# Nanobody substitutions at the interface with Fic

The target is the cell filamentation protein Fic from Pseudomonadota.

Target sequence: MLDAVENTSVWTCRKIKAIVGLMEETINNVKAKLPKVYSRELIELLFVQPYCRIVNLVDEGIAKRQTASEYLKKLVSENILKEIEVGREKIYINIRFCEPKKLQDVKLS

Starting nanobody, numbered sequentially along the chain: EVQLVESGGGVVQPGGSLRLSCVASRITFSFTIYAWYRQTPGNQRDWLATIFFSGSKRYADSVKGRFTVSRDNAKNTVYLQMNSLRPEDTALYYCRDIRYGYWGQGTLVTVSS

The predicted pose of the binder on its target:
């Protein structure tokens, strides 16, 4: 379902430049507040997708399932991510990059 | 829209090597994450390797030490070097752009004696 809604043409060079700055700020924030959670790979993943699930961290080799869940919970507690339930699944949205209403604004066809 | 075209598949004997390529056609190649997957008939796609836009790499245990992922941003190409191939590596191999979620059409690898 989520893969059926996509805005590929909006991802332009301008948005990419903003993402780099936000990513650097997030790196510094996570290193300071959650040094045990931090990895470059984790932050990269948070900024290349509008949202992620526990399985995305597992499938990209960031962490095993229980540790991935703990990382996401800690990132939520620091207001870096927001947890939203969609059906039976939890998704995690990068607040600096994508707000919940932007997810709702994604057009379904 | 990202278009991904895999190539380099073929028939190889056990113990052999192949190098797969995935050419991406988008301006933002360097600012994304790519992954390789494979699929056998009747099964879900299995994750194999991920290359992050910083160059960091992660591998599934089943291929660690045998497969190497790499990227050449100047050529908009991601590679999968597969060594010490086994019959169970026979599959359709896909690259994926994690940012947009697009898949290539796949390239077939057959490992048989």
């Amino acid at each position: 379902m989520l893969d059926a809604v996509e805005n590929t043409s909006v991802w332009t060079c301008r948005k990419i430049k903003a993402i780099v700055g936000l990513m650097e700020e997030t790196i510094n924030n996570v290193k300071a507040k959650l040094p045990k959670v931090y990895s470059r790979e984790l932050i990269e993943l948070l900024f290349v997708q509008p949202y992620c699930r526990i399985v995305n961290l597992v499938d990209e080799g960031i962490a095993k399932r229980q540790t991935a869940s703990e990382y996401l919970k800690k990132l939520v507690s620091e207001n870096i991510l927001k947890e939203i339930e969609v059906g039976r699944e939890k998704i995690y949205i990068n607040i600096r990059f994508c707000e919940p209403k932007k997810l709702q604004d994604v057009k379904l066809s | 829209e990202v278009q991904l075209v895999e190539s380099g598949g073929g028939v190889v004997q056990p113990g052999g090597s192949l190098r797969l390529s995935c050419v991406a056609s988008r301006i933002t190649f360097s600012f994304t994450i790519y992954a390789w997957y494979r699929q056998t008939p009747g099964n879900q796609r299995d994750w194999l390797a991920t290359i992050f836009f910083s160059g960091s790499k992660r591998y599934a245990d089943s291929v660690k030490g045998r497969f190497t992922v790499s990227r050449d941003n100047a050529k908009n190409t991601v590679y999968l070097q597969m060594n010490s191939l086994r019959p169970e590596d026979t599959a359709l191999y896909y690259c994926r752009d994690i940012r947009y979620g697009y898949w290539g059409q796949g390239t077939l690898v057959t490992v048989s004696s």

All structures and effects described here come from computational prediction, and none has been confirmed by experiment.

## 1. Ile33Leu

Ile33Leu leaves predicted affinity essentially unchanged, so the starting design remains the incumbent, the best design so far. In CDR1, Ile33 packs against the target's helical residues Glu44, Leu45 and Val48. Leucine keeps the hydrophobic pair but loses Glu44, and the binder's framework Tyr37 loses its hydrogen bond to target Glu60. Either aliphatic isomer appears to suit this patch.

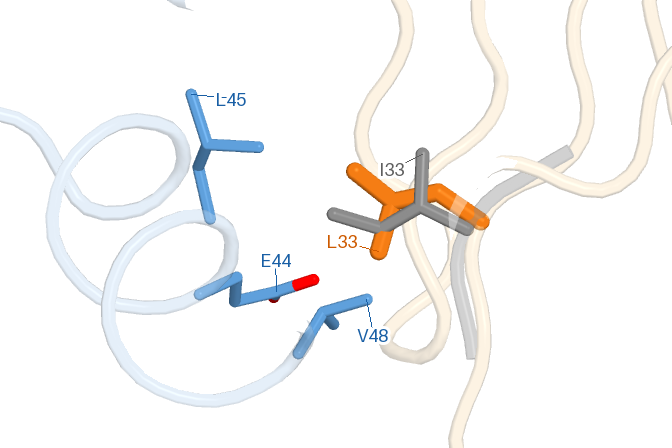
Ile33Leu beside target Glu44, Leu45 and Val48, with the old side chain in gray, the new one in orange and target residues in blue. Here and below, any dashes link polar atoms that lie close in one sampled model; only those that persist from model to model count as bonds in the text.

## 2. Ile33Met + Arg99Phe

With Ile33Met + Arg99Phe, the nanobody is predicted to bind much more weakly, and the pair is dropped. Both original residues, Ile33 in CDR1 and Arg99 in CDR3, rest against target Val48. The variant has no reliable placement on the target, so its contacts are unknown, and this step alone cannot separate the two substitutions.

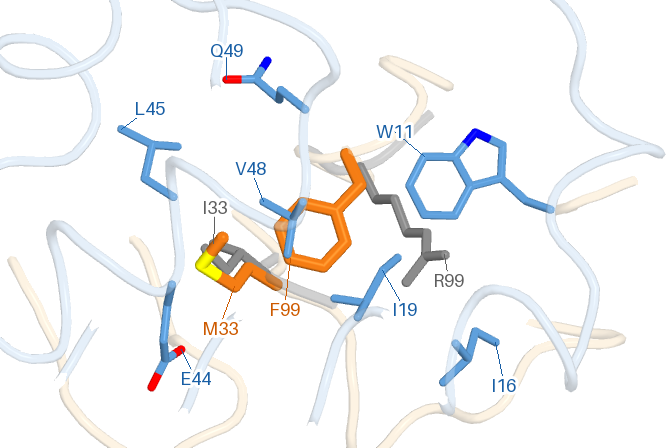
Ile33Met + Arg99Phe overlaid on the incumbent's pose, near target Ile16, Ile19, Leu45 and Val48.

## 3. Arg58His

The predicted effect of Arg58His is strongly negative, and arginine stays. In CDR2, Arg58 packs against target Glu41, forms a salt bridge with it and hydrogen bonds to the backbone of Gly61 in a target loop. The histidine variant yields no dependable binding geometry. Being shorter and mostly uncharged, histidine probably cannot link the acidic helix residue to the loop.

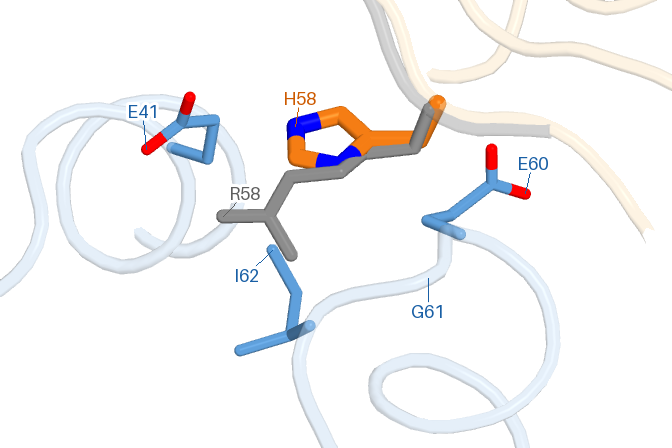
Arg58His overlaid on the incumbent's pose, near target Glu41, Glu60, Gly61 and Ile62.

## 4. Phe53Asp + Ile98Trp + Arg99Trp

Predicted affinity decreases sharply with Phe53Asp + Ile98Trp + Arg99Trp, and the incumbent stands. Binder Phe53 in CDR2 lies against target Met23, Glu44 and Val48, while Ile98 and Arg99 in CDR3 cover target Gln49, Glu60 and Val48. The variant's position is unresolved. Aspartate could repel target Glu44, and adjacent tryptophans could crowd the surface, but neither explanation is tested separately.

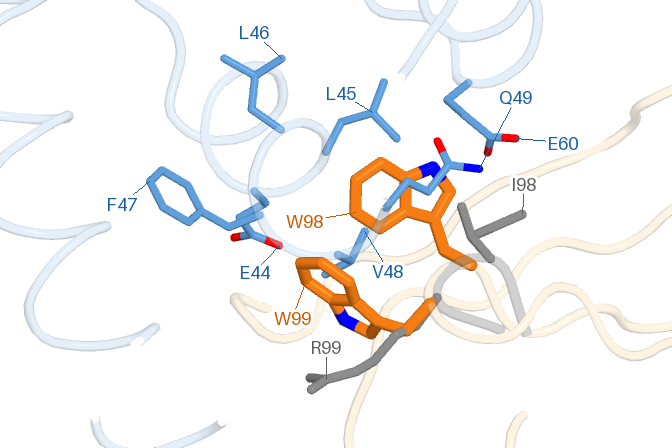
Ile98Trp and Arg99Trp overlaid on the incumbent's pose, near target Val48, Gln49 and Glu60.

## 5. Ser56Thr + Tyr102Phe

Ser56Thr + Tyr102Phe has a roughly neutral predicted effect and is not carried forward. Threonine retains a hydroxyl at CDR2 position 56 and, like serine, hydrogen bonds to and packs against target Glu41. Neither aromatic residue at CDR3 position 102 engages the target consistently.

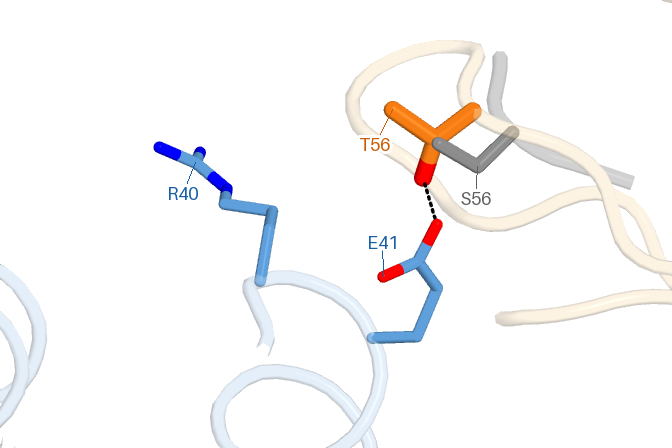
Ser56Thr beside target Arg40 and Glu41.

## 6. Arg99Phe

The Arg99Phe variant is predicted to bind far worse and is set aside. Binder Arg99 packs against target Val48, whereas the phenylalanine variant cannot be placed with confidence. That hydrophobic contact does not explain the preference for arginine, although flexibility or charge may matter. This substitution is enough to account for the loss in step 2, leaving the effect of Ile33Met unknown.

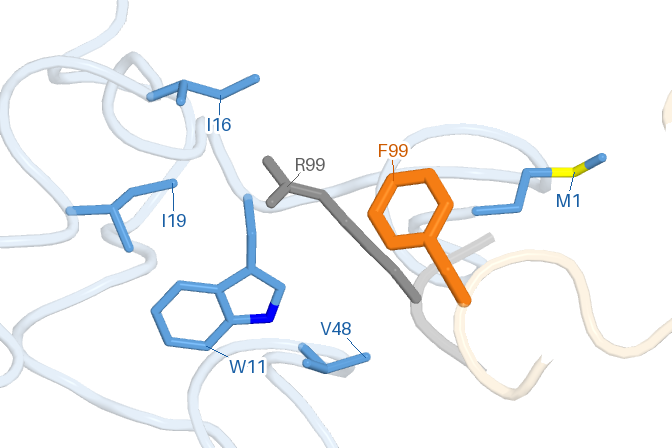
Arg99Phe near target Trp11, Ile16, Ile19 and Val48.

## 7. Thr28Pro + Thr50Val + Ser54Asn

For Thr28Pro + Thr50Val + Ser54Asn, the predicted effect is large and negative, so none is retained. Binder Thr28 in CDR1 only grazes target Ile16, but in CDR2, Thr50 hydrogen bonds to target Glu60 and Ser54 to target Glu44. No trustworthy complex emerges for the variant. Valine lacks the hydroxyl that pairs with Glu60, a plausible cost, though the other substitutions may contribute.

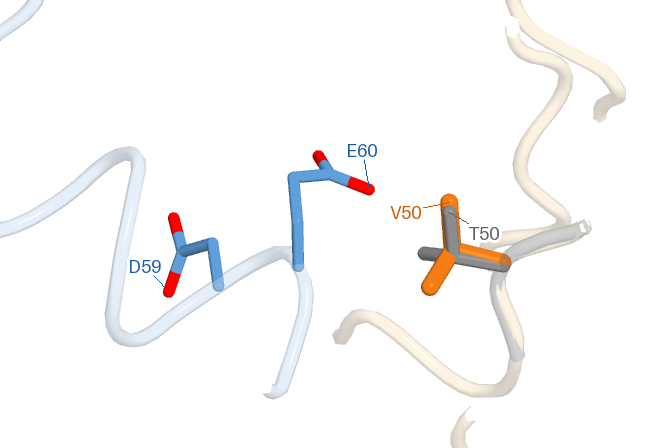
Thr50Val overlaid on the incumbent's pose, near target Asp59 and Glu60.

## 8. Phe53Met + Ser54Ala + Ile98Thr

With Phe53Met + Ser54Ala + Ile98Thr, the nanobody is predicted to bind more tightly, and this variant becomes the incumbent. Binder Met53 reproduces the phenylalanine's packing against target Met23, Glu44 and Val48. Ala54 gives up the serine's side-chain hydrogen bond to target Glu44 and packs against target Arg40. Both positions keep their backbone hydrogen bonds to Glu44.

In CDR3, Thr98 preserves the isoleucine's packing against target Gln49 and Glu60 and its backbone hydrogen bond to Gln49. It adds a contact with Val48 and a hydrogen bond to Glu60, while binder Tyr37 loses its own bond to that glutamate. Threonine's methyl and hydroxyl plausibly suit this mixed surface, but the gain belongs to the three substitutions together.

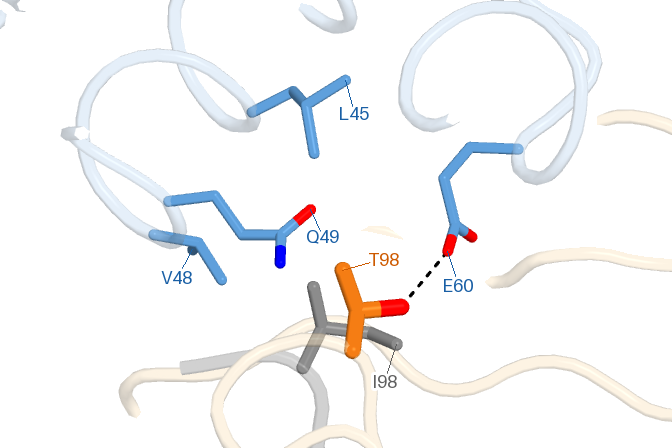
Ile98Thr beside target Leu45, Val48, Gln49 and Glu60.

## 9. Thr32Asn

Predicted affinity increases with Thr32Asn, which joins the incumbent. Both threonine and asparagine make only marginal contact with target Val48 from this CDR1 position. Elsewhere, binder Ile33 loses its packing against target Leu45, and binder Met53 loses target Val48. The contacts do not explain the improvement; an effect on the shape of the loop is one possibility.

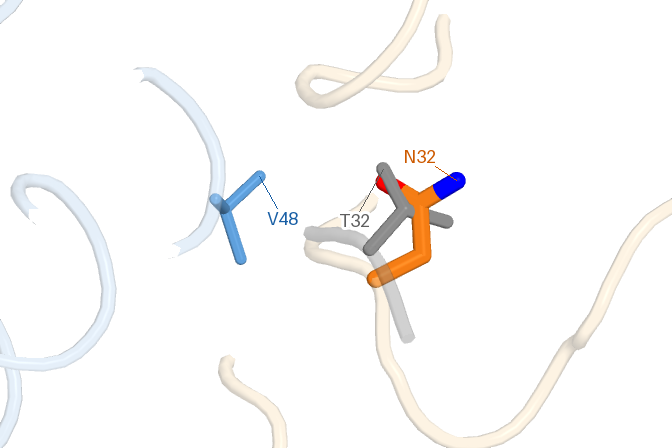
Thr32Asn beside target Val48.

## 10. Ile33Leu + Tyr100Phe

The Ile33Leu + Tyr100Phe variant is predicted to bind better and replaces the incumbent. Binder Ile33 now touches target Glu44 and Val48, and leucine trades Glu44 for Leu45, a closer hydrophobic match. CDR3 position 100 has no persistent target contact with either ring, although nearby Thr98 recovers its backbone hydrogen bond to target Gln49. Because Ile33Leu is neutral in step 1, the gain may reflect the changed background, Phe100 or both.

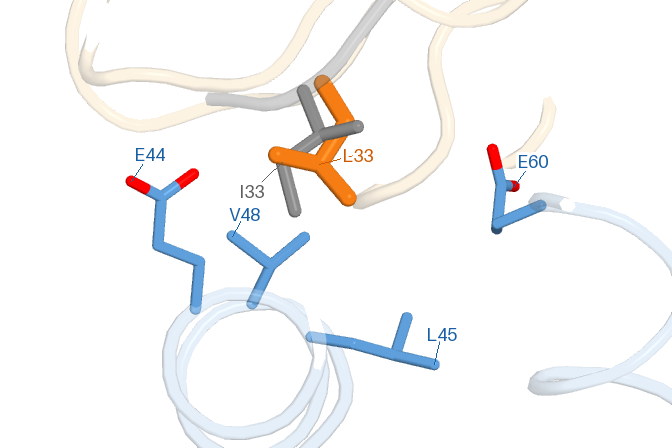
Ile33Leu beside target Glu44, Leu45, Val48 and Glu60.

## 11. Ala54Pro + Ser56Ala

Ala54Pro + Ser56Ala causes a steep decrease in predicted affinity, and the incumbent is kept. Binder Ala54 packs against target Arg40 and hydrogen bonds through its backbone to Glu44, while Ser56 hydrogen bonds to target Glu41. The variant's binding geometry is uncertain. Proline has no backbone NH and alanine no hydroxyl, so either substitution could deprive a target glutamate of a donor.

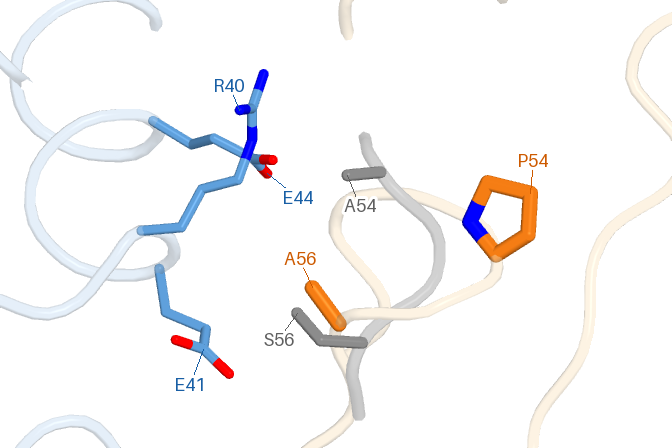
Ala54Pro + Ser56Ala overlaid on the incumbent's pose, near target Arg40, Glu41 and Glu44.

## 12. Ser56Thr + Lys57Gly

The predicted effect of Ser56Thr + Lys57Gly is positive, and both are carried forward. Binder Thr56 keeps the hydrogen bond to target Glu41 but no longer packs against it. Neither lysine nor glycine at CDR2 position 57 holds a stable target contact, so the gain has no evident source in these contacts. Ser56Thr is part of a neutral pair in step 5, which suggests that glycine may help CDR2 adjust, but Lys57Gly is not tested alone.

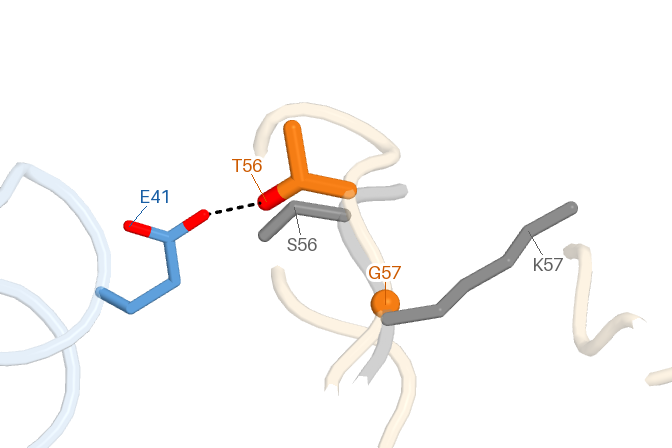
Ser56Thr + Lys57Gly beside target Glu41.

## 13. Phe31Asp + Phe52Tyr + Met53Tyr

A variant carrying Phe31Asp + Phe52Tyr + Met53Tyr is predicted to bind much more weakly and is discarded. In the incumbent, Phe31 in CDR1 covers target Ile16, Ile19, Val20 and Phe47. Binder Phe52 packs against target Glu41, Glu44 and Ile62, and Met53 against Met23 and Glu44. No credible arrangement is found for the variant. Placing aspartate on a wholly hydrophobic patch is a likely penalty, though the tyrosines may also fit poorly.

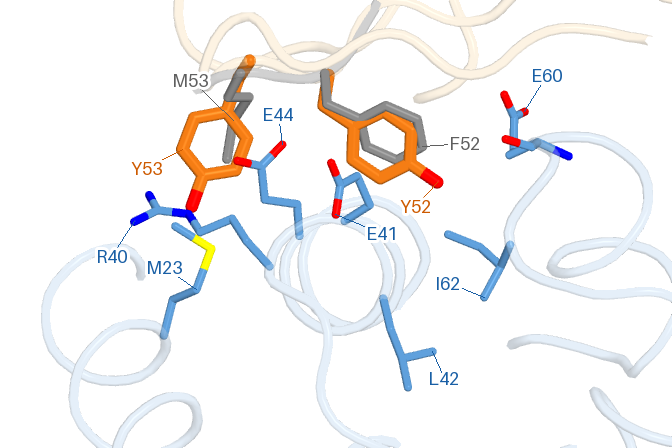
Phe52Tyr and Met53Tyr overlaid on the incumbent's pose, near target Met23, Glu41, Glu44 and Ile62.

## 14. Phe52Trp

With Phe52Trp, predicted affinity decreases substantially, so phenylalanine remains. The tryptophan still packs against target Glu41 and Glu44, gains a hydrogen bond to the Glu41 backbone and touches Glu60 in place of Ile62. Meanwhile, the binder's framework Trp47 loses its hydrogen bond to the backbone of target Asp59 and its packing against Asp59 and Glu60. The larger ring appears to disturb this neighboring contact, at a cost the new hydrogen bond does not repay.

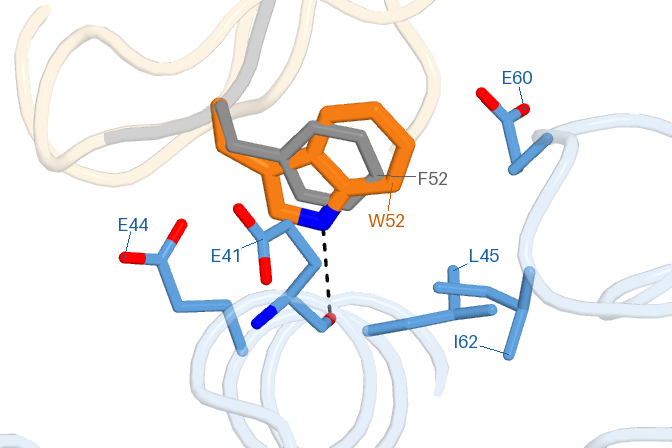
Phe52Trp beside target Glu41, Glu44, Leu45, Glu60 and Ile62.

## 15. Thr56His + Arg58His

The Thr56His + Arg58His variant is predicted to bind far worse, leaving the incumbent in place. Binder Thr56 and Arg58 both engage target Glu41, and the arginine now hydrogen bonds to the backbones of target Gly61 and Ile62. The variant has no well-defined placement. Since Arg58His alone has a similar effect in step 3, losing the arginine is probably sufficient, and little can be inferred about His56.

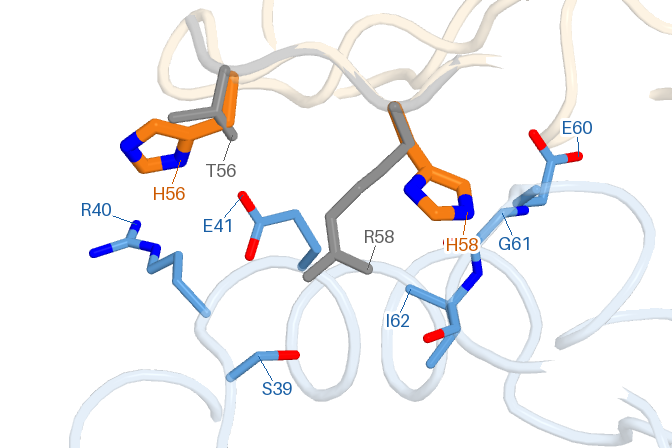
Thr56His + Arg58His overlaid on the incumbent's pose, near target Glu41, Gly61 and Ile62.

## 16. Arg99Lys

Arg99Lys makes no appreciable difference to predicted affinity and is not adopted. Lysine packs against target Val48 as arginine does. Together with the aromatic variants in steps 2, 4 and 6, this suggests that CDR3 position 99 suits a long, flexible, positively charged side chain.

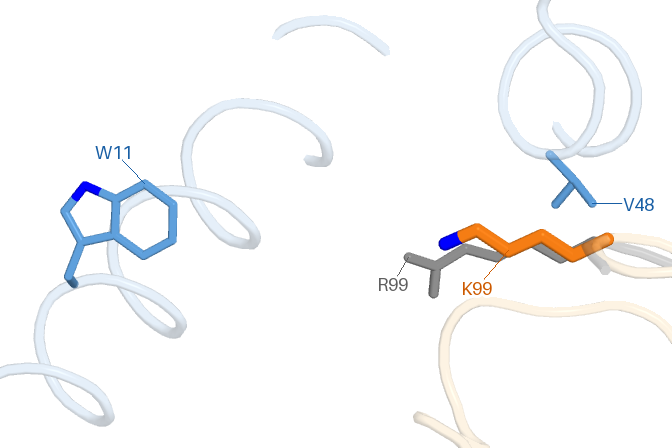
Arg99Lys beside target Trp11 and Val48.

## Final design and interface preferences

The best design is the incumbent from step 12, carrying Thr32Asn + Ile33Leu + Phe53Met + Ser54Ala + Ser56Thr + Lys57Gly + Ile98Thr + Tyr100Phe. It is predicted to bind much more tightly than the starting nanobody, and its interface is modelled with confidence.

Final sequence: EVQLVESGGGVVQPGGSLRLSCVASRITFSFNLYAWYRQTPGNQRDWLATIFMAGTGRYADSVKGRFTVSRDNAKNTVYLQMNSLRPEDTALYYCRDTRFGYWGQGTLVTVSS

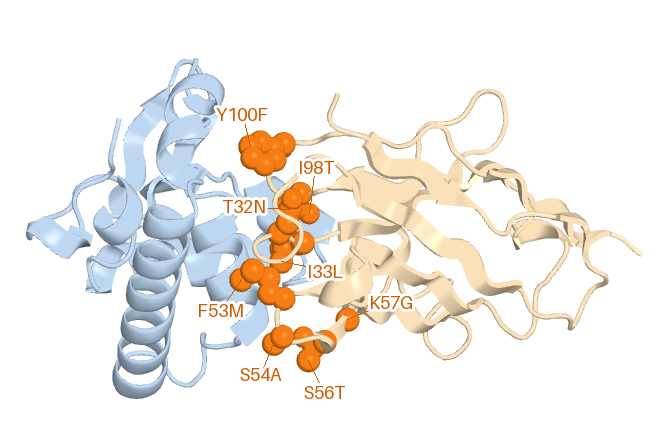
The final complex, with the target in pale blue, the binder in pale orange and side chains that differ from the start as orange spheres.

On the target's nonpolar helical surface, the predictions favor hydrophobic binder residues: Phe31 over Ile16, Ile19, Val20 and Phe47, an aliphatic residue at position 33 over Leu45 and Val48, and methionine or phenylalanine at position 53 against Met23. Binder Phe52 fits between target Glu41, Glu44 and Ile62, leaving framework Trp47 in contact with target Asp59 to Gly61.

At the target's glutamates, the predictions favor hydrogen-bond donors and positive charge. Target Glu41 takes binder Arg58 and a small hydroxyl side chain at position 56, Glu44 takes the backbone of binder positions 53 and 54, and Glu60 takes binder Thr50 and Thr98. Arginine or lysine serves at binder position 99. Binder Asn32, Gly57 and Phe100 accompany predicted gains without firm target contacts of their own.

The clearest substitutions to avoid, each predicted to be damaging alone, are Phe52Trp, Arg58His and Arg99Phe. Evidence from combinations also argues, less firmly, against aspartate at binder positions 31 and 53, proline at 54, and removing the hydroxyl at 50 or 56.